User: The target is a DUF5678 domain-containing protein from Fibrobacterota: MAYLGIGYTGEDSAFLRRITEENEAWLKGDRVPRFFGDRFLVLYDSNTAREFAEKCRARAPRDAIVVYPMEQALHMRPFWCE
The starting binder is an antibody Fv: VH: QVQLQQSGAELVKPGASVKLSCKASGYNFEDSSMNWVRQRPEQGLEWIGWIIPMVDIPQYNEKFKGKATLTTDTSSSTAYMQLSRLTSEDSAVYFCARSDLKTMDTYWGQGTLVTVSA VL: DIVMTQSPATLSVTPGDRVSLSCRASQSINKLLHWYQQKSHESPRLLIKYASRLFSGIPSRFSGSGSGSDFTLSINSVEPEDVGVYYCQNLLRFPLTFGAGTKLELK

Modelled complex:
Amino acid sequence: MAYLGIGYTGEDSAFLRRITEENEAWLKGDRVPRFFGDRFLVLYDSNTAREFAEKCRARAPRDAIVVYPMEQALHMRPFWCE
Amino acid sequence: QVQLQQSGAELVKPGASVKLSCKASGYNFEDSSMNWVRQRPEQGLEWIGWIIPMVDIPQYNEKFKGKATLTTDTSSSTAYMQLSRLTSEDSAVYFCARSDLKTMDTYWGQGTLVTVSA
Amino acid sequence: DIVMTQSPATLSVTPGDRVSLSCRASQSINKLLHWYQQKSHESPRLLIKYASRLFSGIPSRFSGSGSGSDFTLSINSVEPEDVGVYYCQNLLRFPLTFGAGTKLELK
């Protein structure tokens, strides 16, 4: 049951992976993000999505984070993987 | 049942700012996006942007960056849009519209008329 | 920006007519398109989700089809209460643009 896709448009292509690695203690099991390339991931739990997004906002420029509802996110994969 | 109650009509002078509100009920406020849409006289619908309260991240139509600022107050289930540096071209009806993040079921508020007049 | 082109701009009909309204996207948007109806002096209401899924509470005379860049809203037997403006909206890429609308009116 997926909730959100998160994309990152800033300069550091490893940004989302770094946030994930820094938080691996609680990003486990069904909370593990599914990556589509380095700049886009999908989160399946609403509490996980909220906490992950907060960590991204704390460290990224305001315009660098893009959030998609799940159905939109599923169709955005090709655009982020290229 | 989903209900969106928007604030009352605004009559303001050029250069002013206004803050419109959209009070939501009948659904989990954080599990939806809140869209804002402008409709100028005799014109269609223009998407201004949305905000997702769960993550507190807005997305703006570039045309409205600097004009519109979207915020929410989760404790009161209310979304806000501030419009700044108003001109007569900003005179319009402004709608809020809630879309469920999973189903994309969408419901609209009744609209708020903003009239900018010298 | 994705441009949503609706045609015709105005459609004059008689109750009972079968009608089709066209919406064309300037780029493929897969099925990520909603249709809305706006009656005079009212807010828009959602008719069709994702090009073809009828929204709850909407009469079955409404249907939608299409994928990619060409989409159609159909009303198989127009009722007098269907008078209004119909909008399509791109849901794939920001900004989530609307078409200019098709006005449905009675002859």
Where do they meet?

Expert: Every structure and binding outcome here is a computer prediction, not a measurement. Numbering is sequential along each chain; H: and L: mark the antibody's heavy and light chains, and target residues have no prefix.

CDR-H2 lies across a target helix, from Ser46 to Arg57, and a strand, from Ile65 to Pro69. CDR-H3 reaches Leu4 and Pro69. The light chain touches the same strand and covers the helical stretch from Glu71 to Phe79. Each round is compared with the reference, the best design so far.

User: What does H:Val55Ile do?

Expert: It underperforms by a wide margin in silico. H:Val55 nestles against Ala53 and Val67, where helix meets strand, and the variant cannot be placed on the target with confidence. Isoleucine is only one carbon larger, which suggests there is little spare room.

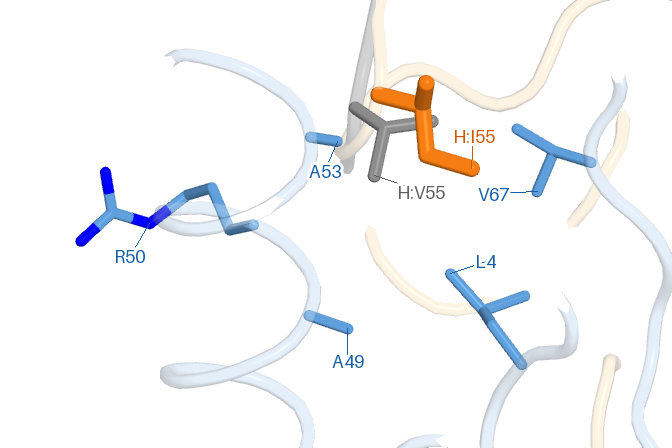
H:Val55Ile is overlaid on the reference pose near Ala53 and Val67, with the old side chain gray, the new one orange and target residues blue. Here and below, any dashes link polar atoms that lie close in one sampled model; some don't hold up in repeat predictions, and the text doesn't count them.

User: How about H:Asp56Glu, H:Ile57Gln and H:Lys102Ile together?

Expert: The predicted effect is strongly negative, with no reliable pose. In the reference, H:Ile57 rests on Arg57, Ile65 and Val67, while H:Asp56 only grazes Arg57 and H:Lys102 brushes Met1. Putting a polar amide on that largely hydrophobic patch is a plausible cause, but the three swaps cannot be separated.

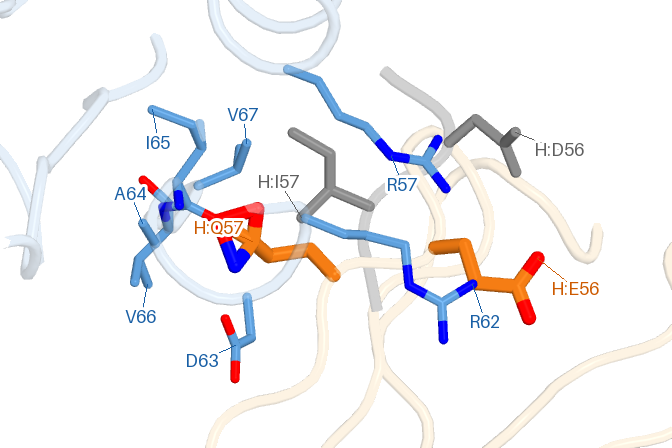
H:Ile57Gln and H:Asp56Glu appear with Arg57, Arg62, Ile65 and Val67.

User: What happens with L:Leu32Ala?

Expert: It badly underperforms in silico. L:Leu32, in CDR-L1, leans on Gln72 and His75, and with alanine the docking becomes uncertain. A lone methyl group probably cannot reach across to the helix.

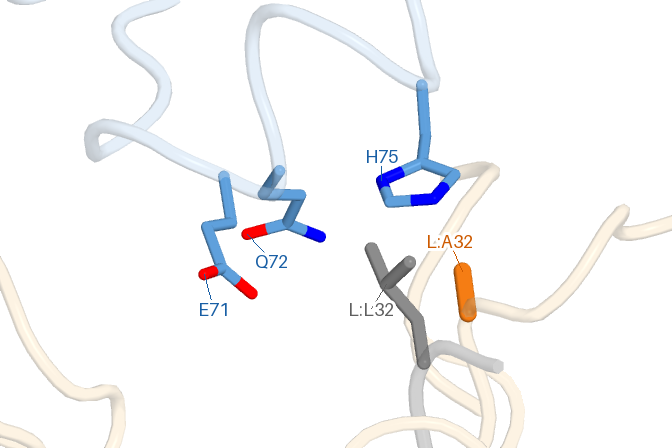
L:Leu32Ala faces Glu71, Gln72 and His75.

User: And H:Met54Ser?

Expert: This has a large negative predicted effect. H:Met54 lies against Ser46 and Arg50, and no convincing complex emerges without it. Short, polar serine likely gives up the surface that methionine's long, flexible chain covers.

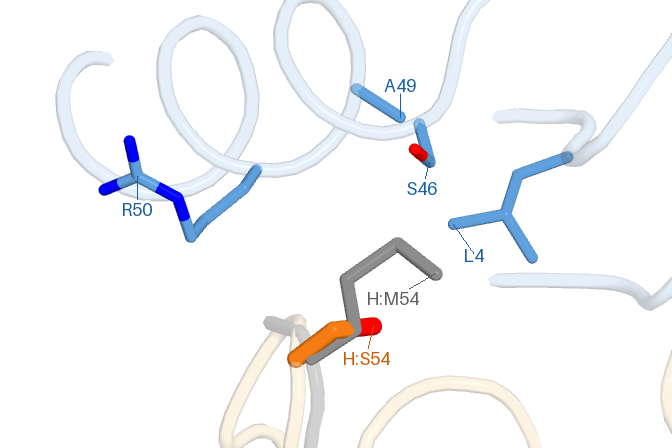
H:Met54Ser is superimposed on the reference pose beside Ser46 and Arg50.

User: What does L:Leu32Lys give?

Expert: In silico, it underperforms severely. Leucine's packing on Gln72 and His75 gives way to an unresolved pose. Lysine could in principle pair with nearby Glu71, but the position seems to suit a compact hydrocarbon better than a flexible, charged chain.

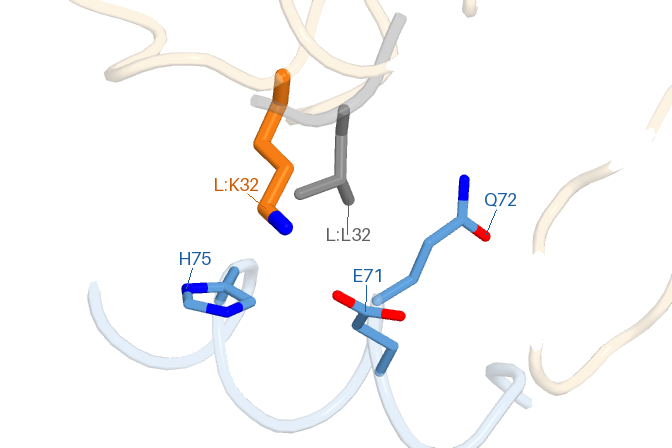
L:Leu32Lys is shown with Glu71, Gln72 and His75.

User: How does H:Asp56Trp fare?

Expert: The predicted effect is sharply negative. H:Asp56 makes only glancing contact with Arg57, yet the variant has no dependable pose, so the contacts don't explain it. Lost charge or a bulky ring disturbing CDR-H2 are both possibilities.

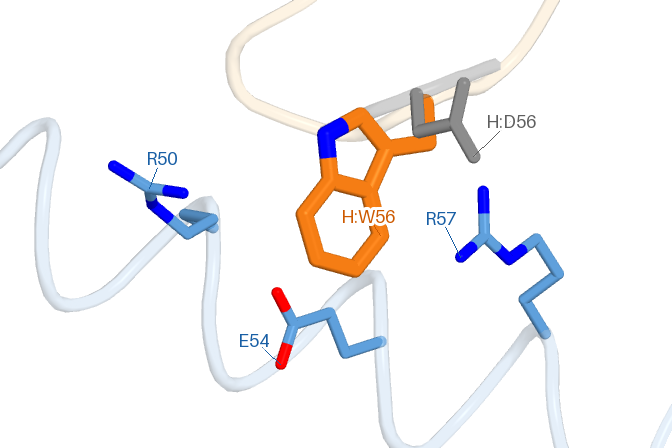
H:Asp56Trp is drawn with Arg50, Glu54 and Arg57.

User: What about H:Leu101Ala?

Expert: It greatly underperforms the reference in silico. Leucine, in CDR-H3, touches Leu4 and Pro69; alanine keeps Pro69 but trades Leu4 for Met70. Elsewhere, L:Tyr50 gains His75, while H:Met104 loses Pro69, L:Leu32 loses Gln72 and L:Leu92 loses His75. The leucine's bulk may therefore help seat both chains.

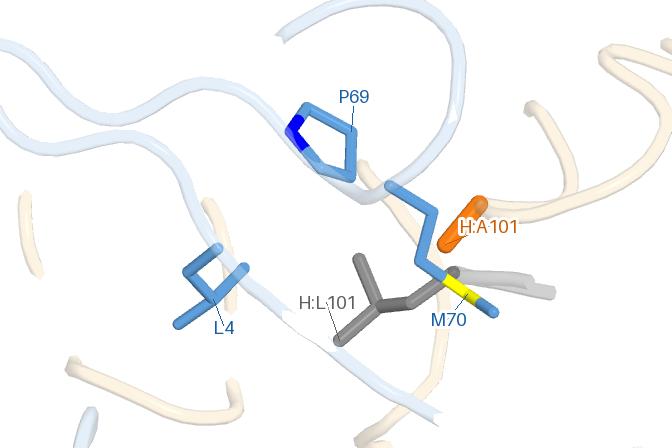
H:Leu101Ala sits among Leu4, Pro69 and Met70.

User: And the combination of H:Met54Val, H:Ile57Asn and H:Gln59Phe?

Expert: Its predicted effect is heavily negative, and the binding mode is unclear. It shortens the methionine on Ser46 and Arg50, makes the residue on Arg57, Ile65 and Val67 polar, and adds a ring where H:Gln59 skims Ile65 and Val66. Lost CDR-H2 packing would fit earlier rounds, though no single swap can be blamed.

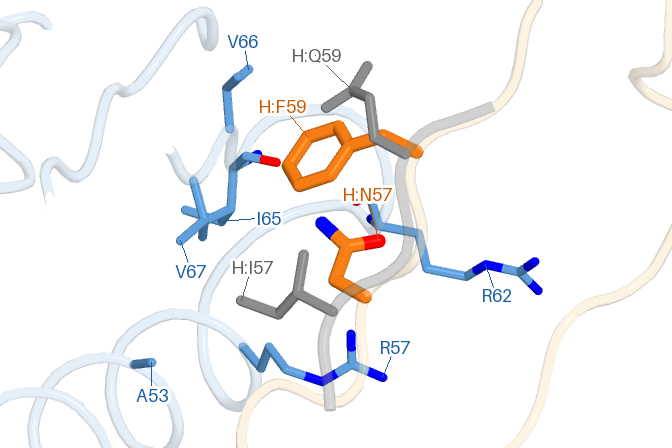
H:Ile57Asn and H:Gln59Phe are laid over the reference pose near Arg57, Ile65, Val66 and Val67.

User: What does L:Asn30Gln do?

Expert: It outperforms the starting design in silico and becomes the reference. This CDR-L1 residue touches His75 both before and after, while H:Met104 loses its packing on Pro69. Glutamine's extra methylene may let the same amide settle more comfortably against the histidine, but the contacts show no clear cause.

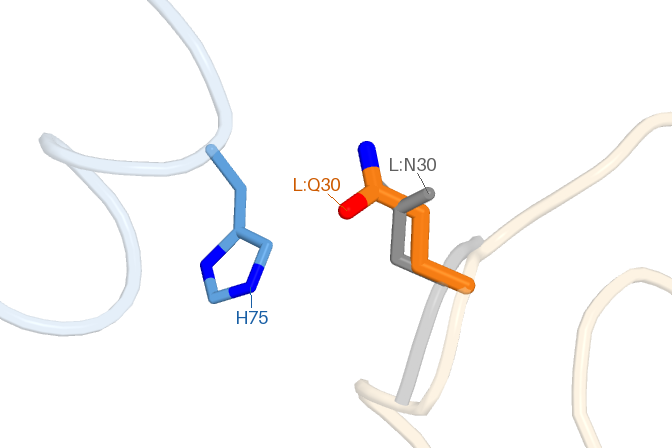
L:Asn30Gln lies next to His75.

User: How about H:Leu101Met?

Expert: The predicted effect is negative. Leucine packs against Pro69 in the current reference, as does methionine in the variant, and H:Met54 picks up Leu4. With that contact retained, the difference may be shape: branched leucine is less flexible and could fit more snugly.

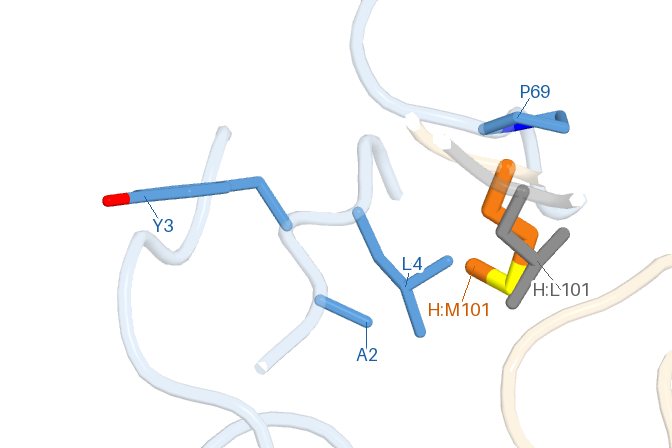
H:Leu101Met appears with Ala2, Tyr3, Leu4 and Pro69.

User: What comes of H:Ser33Thr, H:Ser99Thr and L:Tyr50Arg?

Expert: Together they underperform drastically in silico, leaving no trustworthy pose. Neither serine holds a consistent target contact, and L:Tyr50, in CDR-L2, rests on Glu71. Arginine looks compatible with that acid, whereas added methyl groups might crowd the heavy-chain loops, but this round cannot tell which swap is responsible.

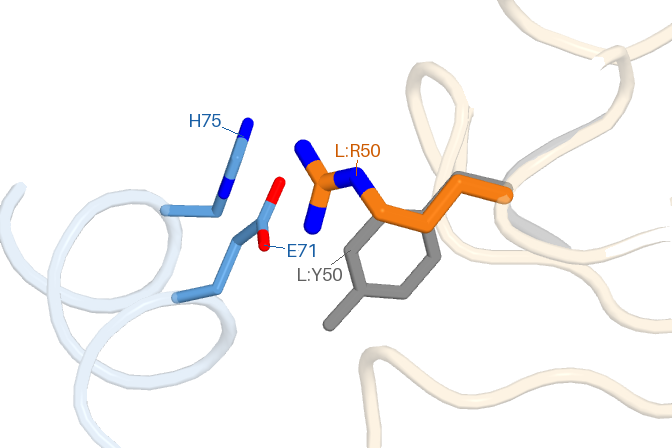
L:Tyr50Arg is overlaid on the reference pose beside Glu71 and His75.

User: And L:Leu32Tyr?

Expert: A strongly negative effect is predicted. Where leucine fits against the helix at Gln72 and His75, tyrosine yields no settled complex. Smaller, charged and aromatic replacements all fare poorly, which points to a need for both leucine's size and its nonpolar character.

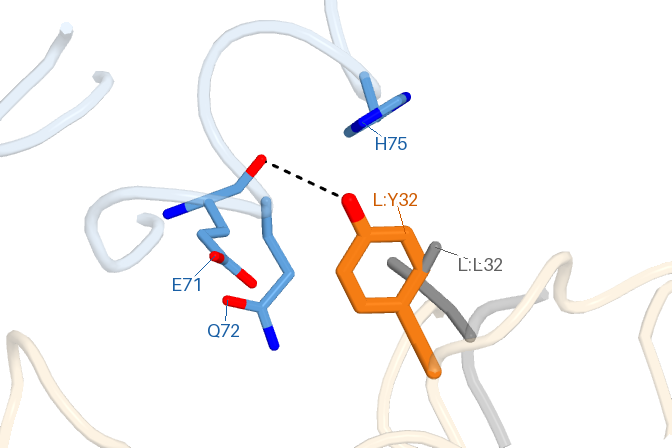
L:Leu32Tyr is drawn beside Glu71, Gln72 and His75.

User: What happens with L:Arg53Tyr?

Expert: It underperforms in silico. L:Arg53 forms a salt bridge with Glu71 in the starting design, but has no lasting contact in the current reference, and neither does tyrosine. Direct contacts thus offer no explanation; losing longer-range attraction to Glu71 might.

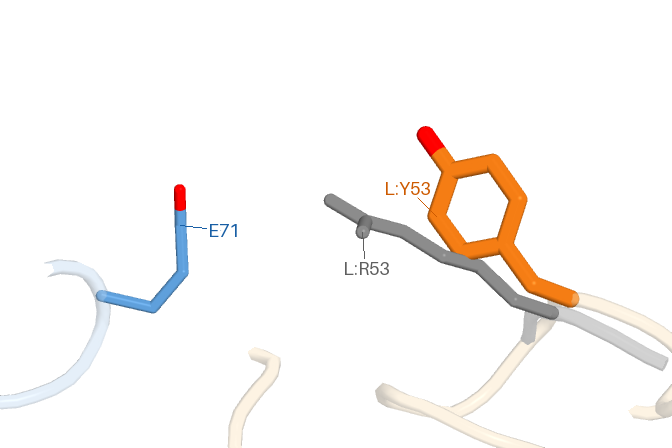
L:Arg53Tyr is shown with Glu71.

User: How do H:Ile52Trp, H:Lys102Trp and L:Phe94Met fare together?

Expert: Their predicted effect is very negative, with no credible placement on the target. In the reference, H:Ile52 meets Val67, L:Phe94 covers Val66 and Tyr68, and H:Lys102 just reaches Met1. Either tryptophan could crowd the interface, or the strand could miss the phenylalanine ring; the effects are entangled.

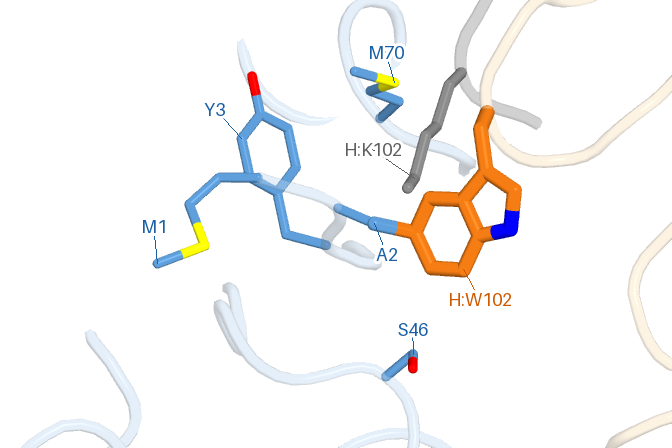
H:Lys102Trp appears with Met1, Ala2, Tyr3, Ser46 and Met70.

User: What about H:Glu30Asp, H:Asp56Glu and H:Leu101Phe?

Expert: This set underperforms by a long way in silico, and its pose is uncertain. In the current reference, H:Glu30 forms a salt bridge with Arg50, H:Asp56 holds Arg62 through a salt bridge and a backbone hydrogen bond, and H:Leu101 sits on Pro69. The acid swaps keep the charge but alter its reach, which could misalign those pairs. The larger ring at Pro69 is an equally possible cause.

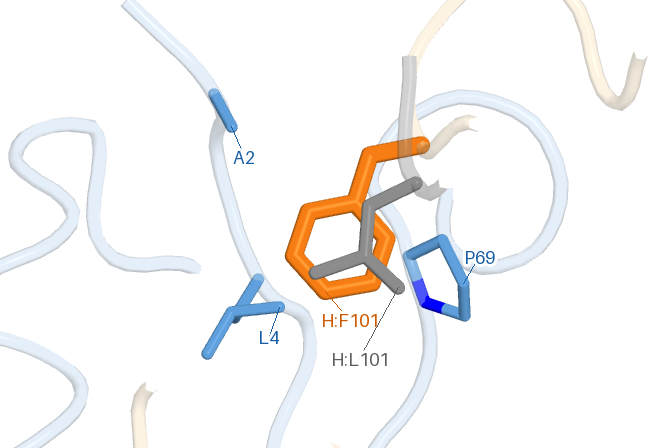
H:Leu101Phe is displayed with Ala2, Leu4 and Pro69.

User: What comes of H:Ser33Thr, H:Met104Ala and L:Tyr50Arg?

Expert: The predicted effect is positive, and all three swaps join the reference. L:Arg50 keeps tyrosine's packing on Glu71 and adds a salt bridge to it. H:Thr33 now grazes Pro69, while H:Ala104 gives up methionine's faint contact there.

The charge pair is an attractive explanation, but no variant isolates it. The earlier round with H:Ser33Thr and L:Tyr50Arg differs only in having H:Ser99Thr instead of H:Met104Ala, suggesting that H:Ser99Thr hurts, H:Met104Ala helps, or both.

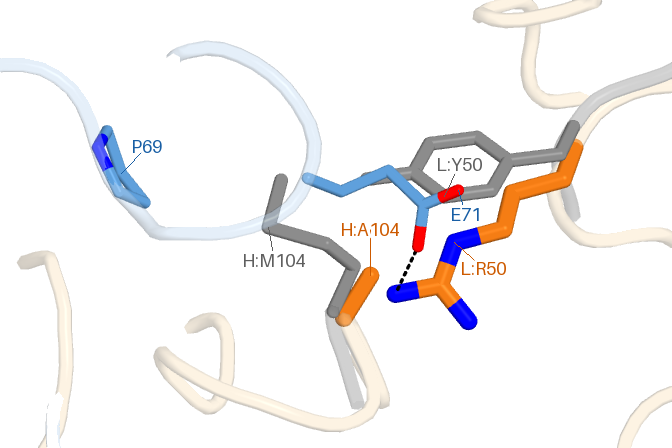
L:Tyr50Arg and H:Met104Ala are shown with Pro69 and Glu71.

User: And L:Arg93Phe?

Expert: It outperforms the reference in silico and is carried forward. Arginine at this CDR-L3 position touches only Phe79. Phenylalanine lies against both Met76 and Phe79, and neighbouring L:Leu92 regains contact with Met76. A nonpolar ring probably suits that greasy helix face better than a charged group does.

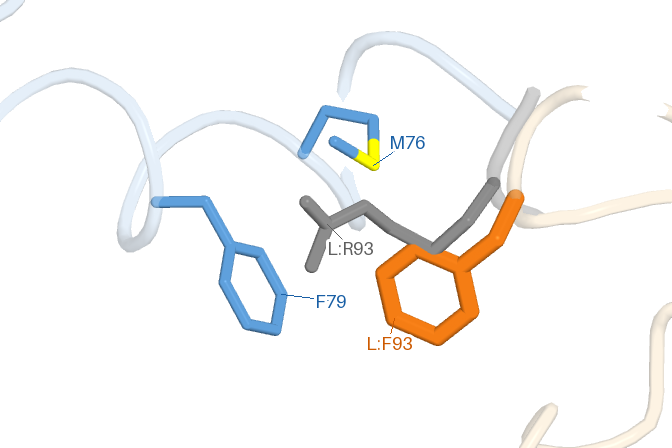
L:Arg93Phe is drawn beside Met76 and Phe79.

User: What does L:Phe93Ile do?

Expert: The predicted effect is large and negative, so phenylalanine stays. Isoleucine loses the packing on Met76 and Phe79 and makes no stable contact instead. Hydrophobicity alone appears insufficient without the reach to meet the helix.

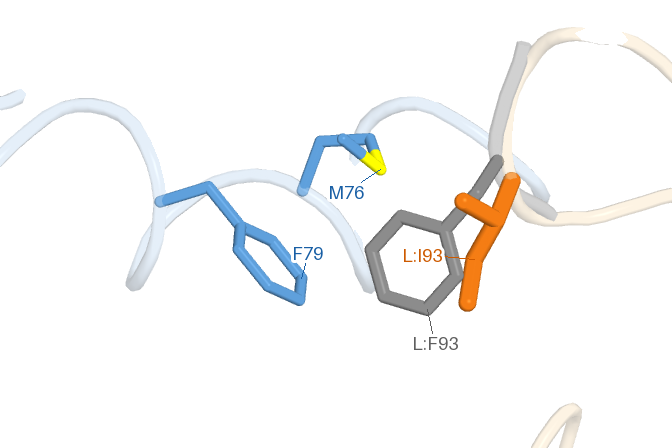
L:Phe93Ile appears with Met76 and Phe79.

User: Which design is best overall?

Expert: The one carrying H:Ser33Thr, H:Met104Ala, L:Asn30Gln, L:Tyr50Arg and L:Arg93Phe. It far outperforms the start in silico, and its interface is predicted with confidence.

Its sequences are: VH: QVQLQQSGAELVKPGASVKLSCKASGYNFEDSTMNWVRQRPEQGLEWIGWIIPMVDIPQYNEKFKGKATLTTDTSSSTAYMQLSRLTSEDSAVYFCARSDLKTADTYWGQGTLVTVSA VL: DIVMTQSPATLSVTPGDRVSLSCRASQSIQKLLHWYQQKSHESPRLLIKRASRLFSGIPSRFSGSGSGSDFTLSINSVEPEDVGVYYCQNLLFFPLTFGAGTKLELK

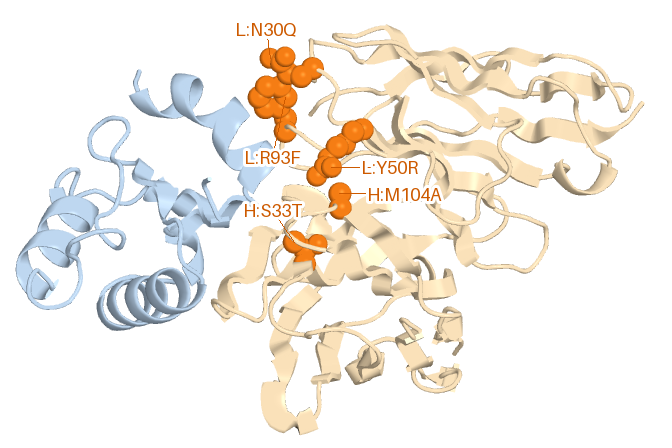
The whole final complex has the target in pale blue, the binder in pale orange and side chains that differ from the start as orange spheres.

User: What does this target want from a binder?

Expert: The predictions favor a closely fitted hydrophobic centre. H:Ile52, H:Val55 and H:Ile57 gather around Val67, H:Trp50 and H:Leu101 cover Pro69, and the long H:Met54 spans Tyr3, Ser46 and Arg50. On the light chain, they favor leucines at L:32 and L:92 against Gln72 and His75, glutamine at L:30 beside His75, and aromatic rings at L:93 for Met76 and Phe79 and at L:94 for Tyr68.

Around that centre, the best modelled interface pairs opposite charges: H:Glu30 with the target's Arg50, H:Asp56 with Arg62, and L:Arg50 with Glu71. Support for these pairs comes mostly from contacts and combined swaps.

The predictions argue against shrinking H:Met54, H:Leu101 or L:Leu32, enlarging H:Val55, H:Asp56 or L:Leu32, and replacing L:Arg53 with tyrosine. Polar residues at H:57 are suspect, though seen only in combination. Even exchanges between hydrophobic residues at H:55, H:101 and L:93 are disfavored, so predicted binding seems to depend on side-chain shape as well as chemistry.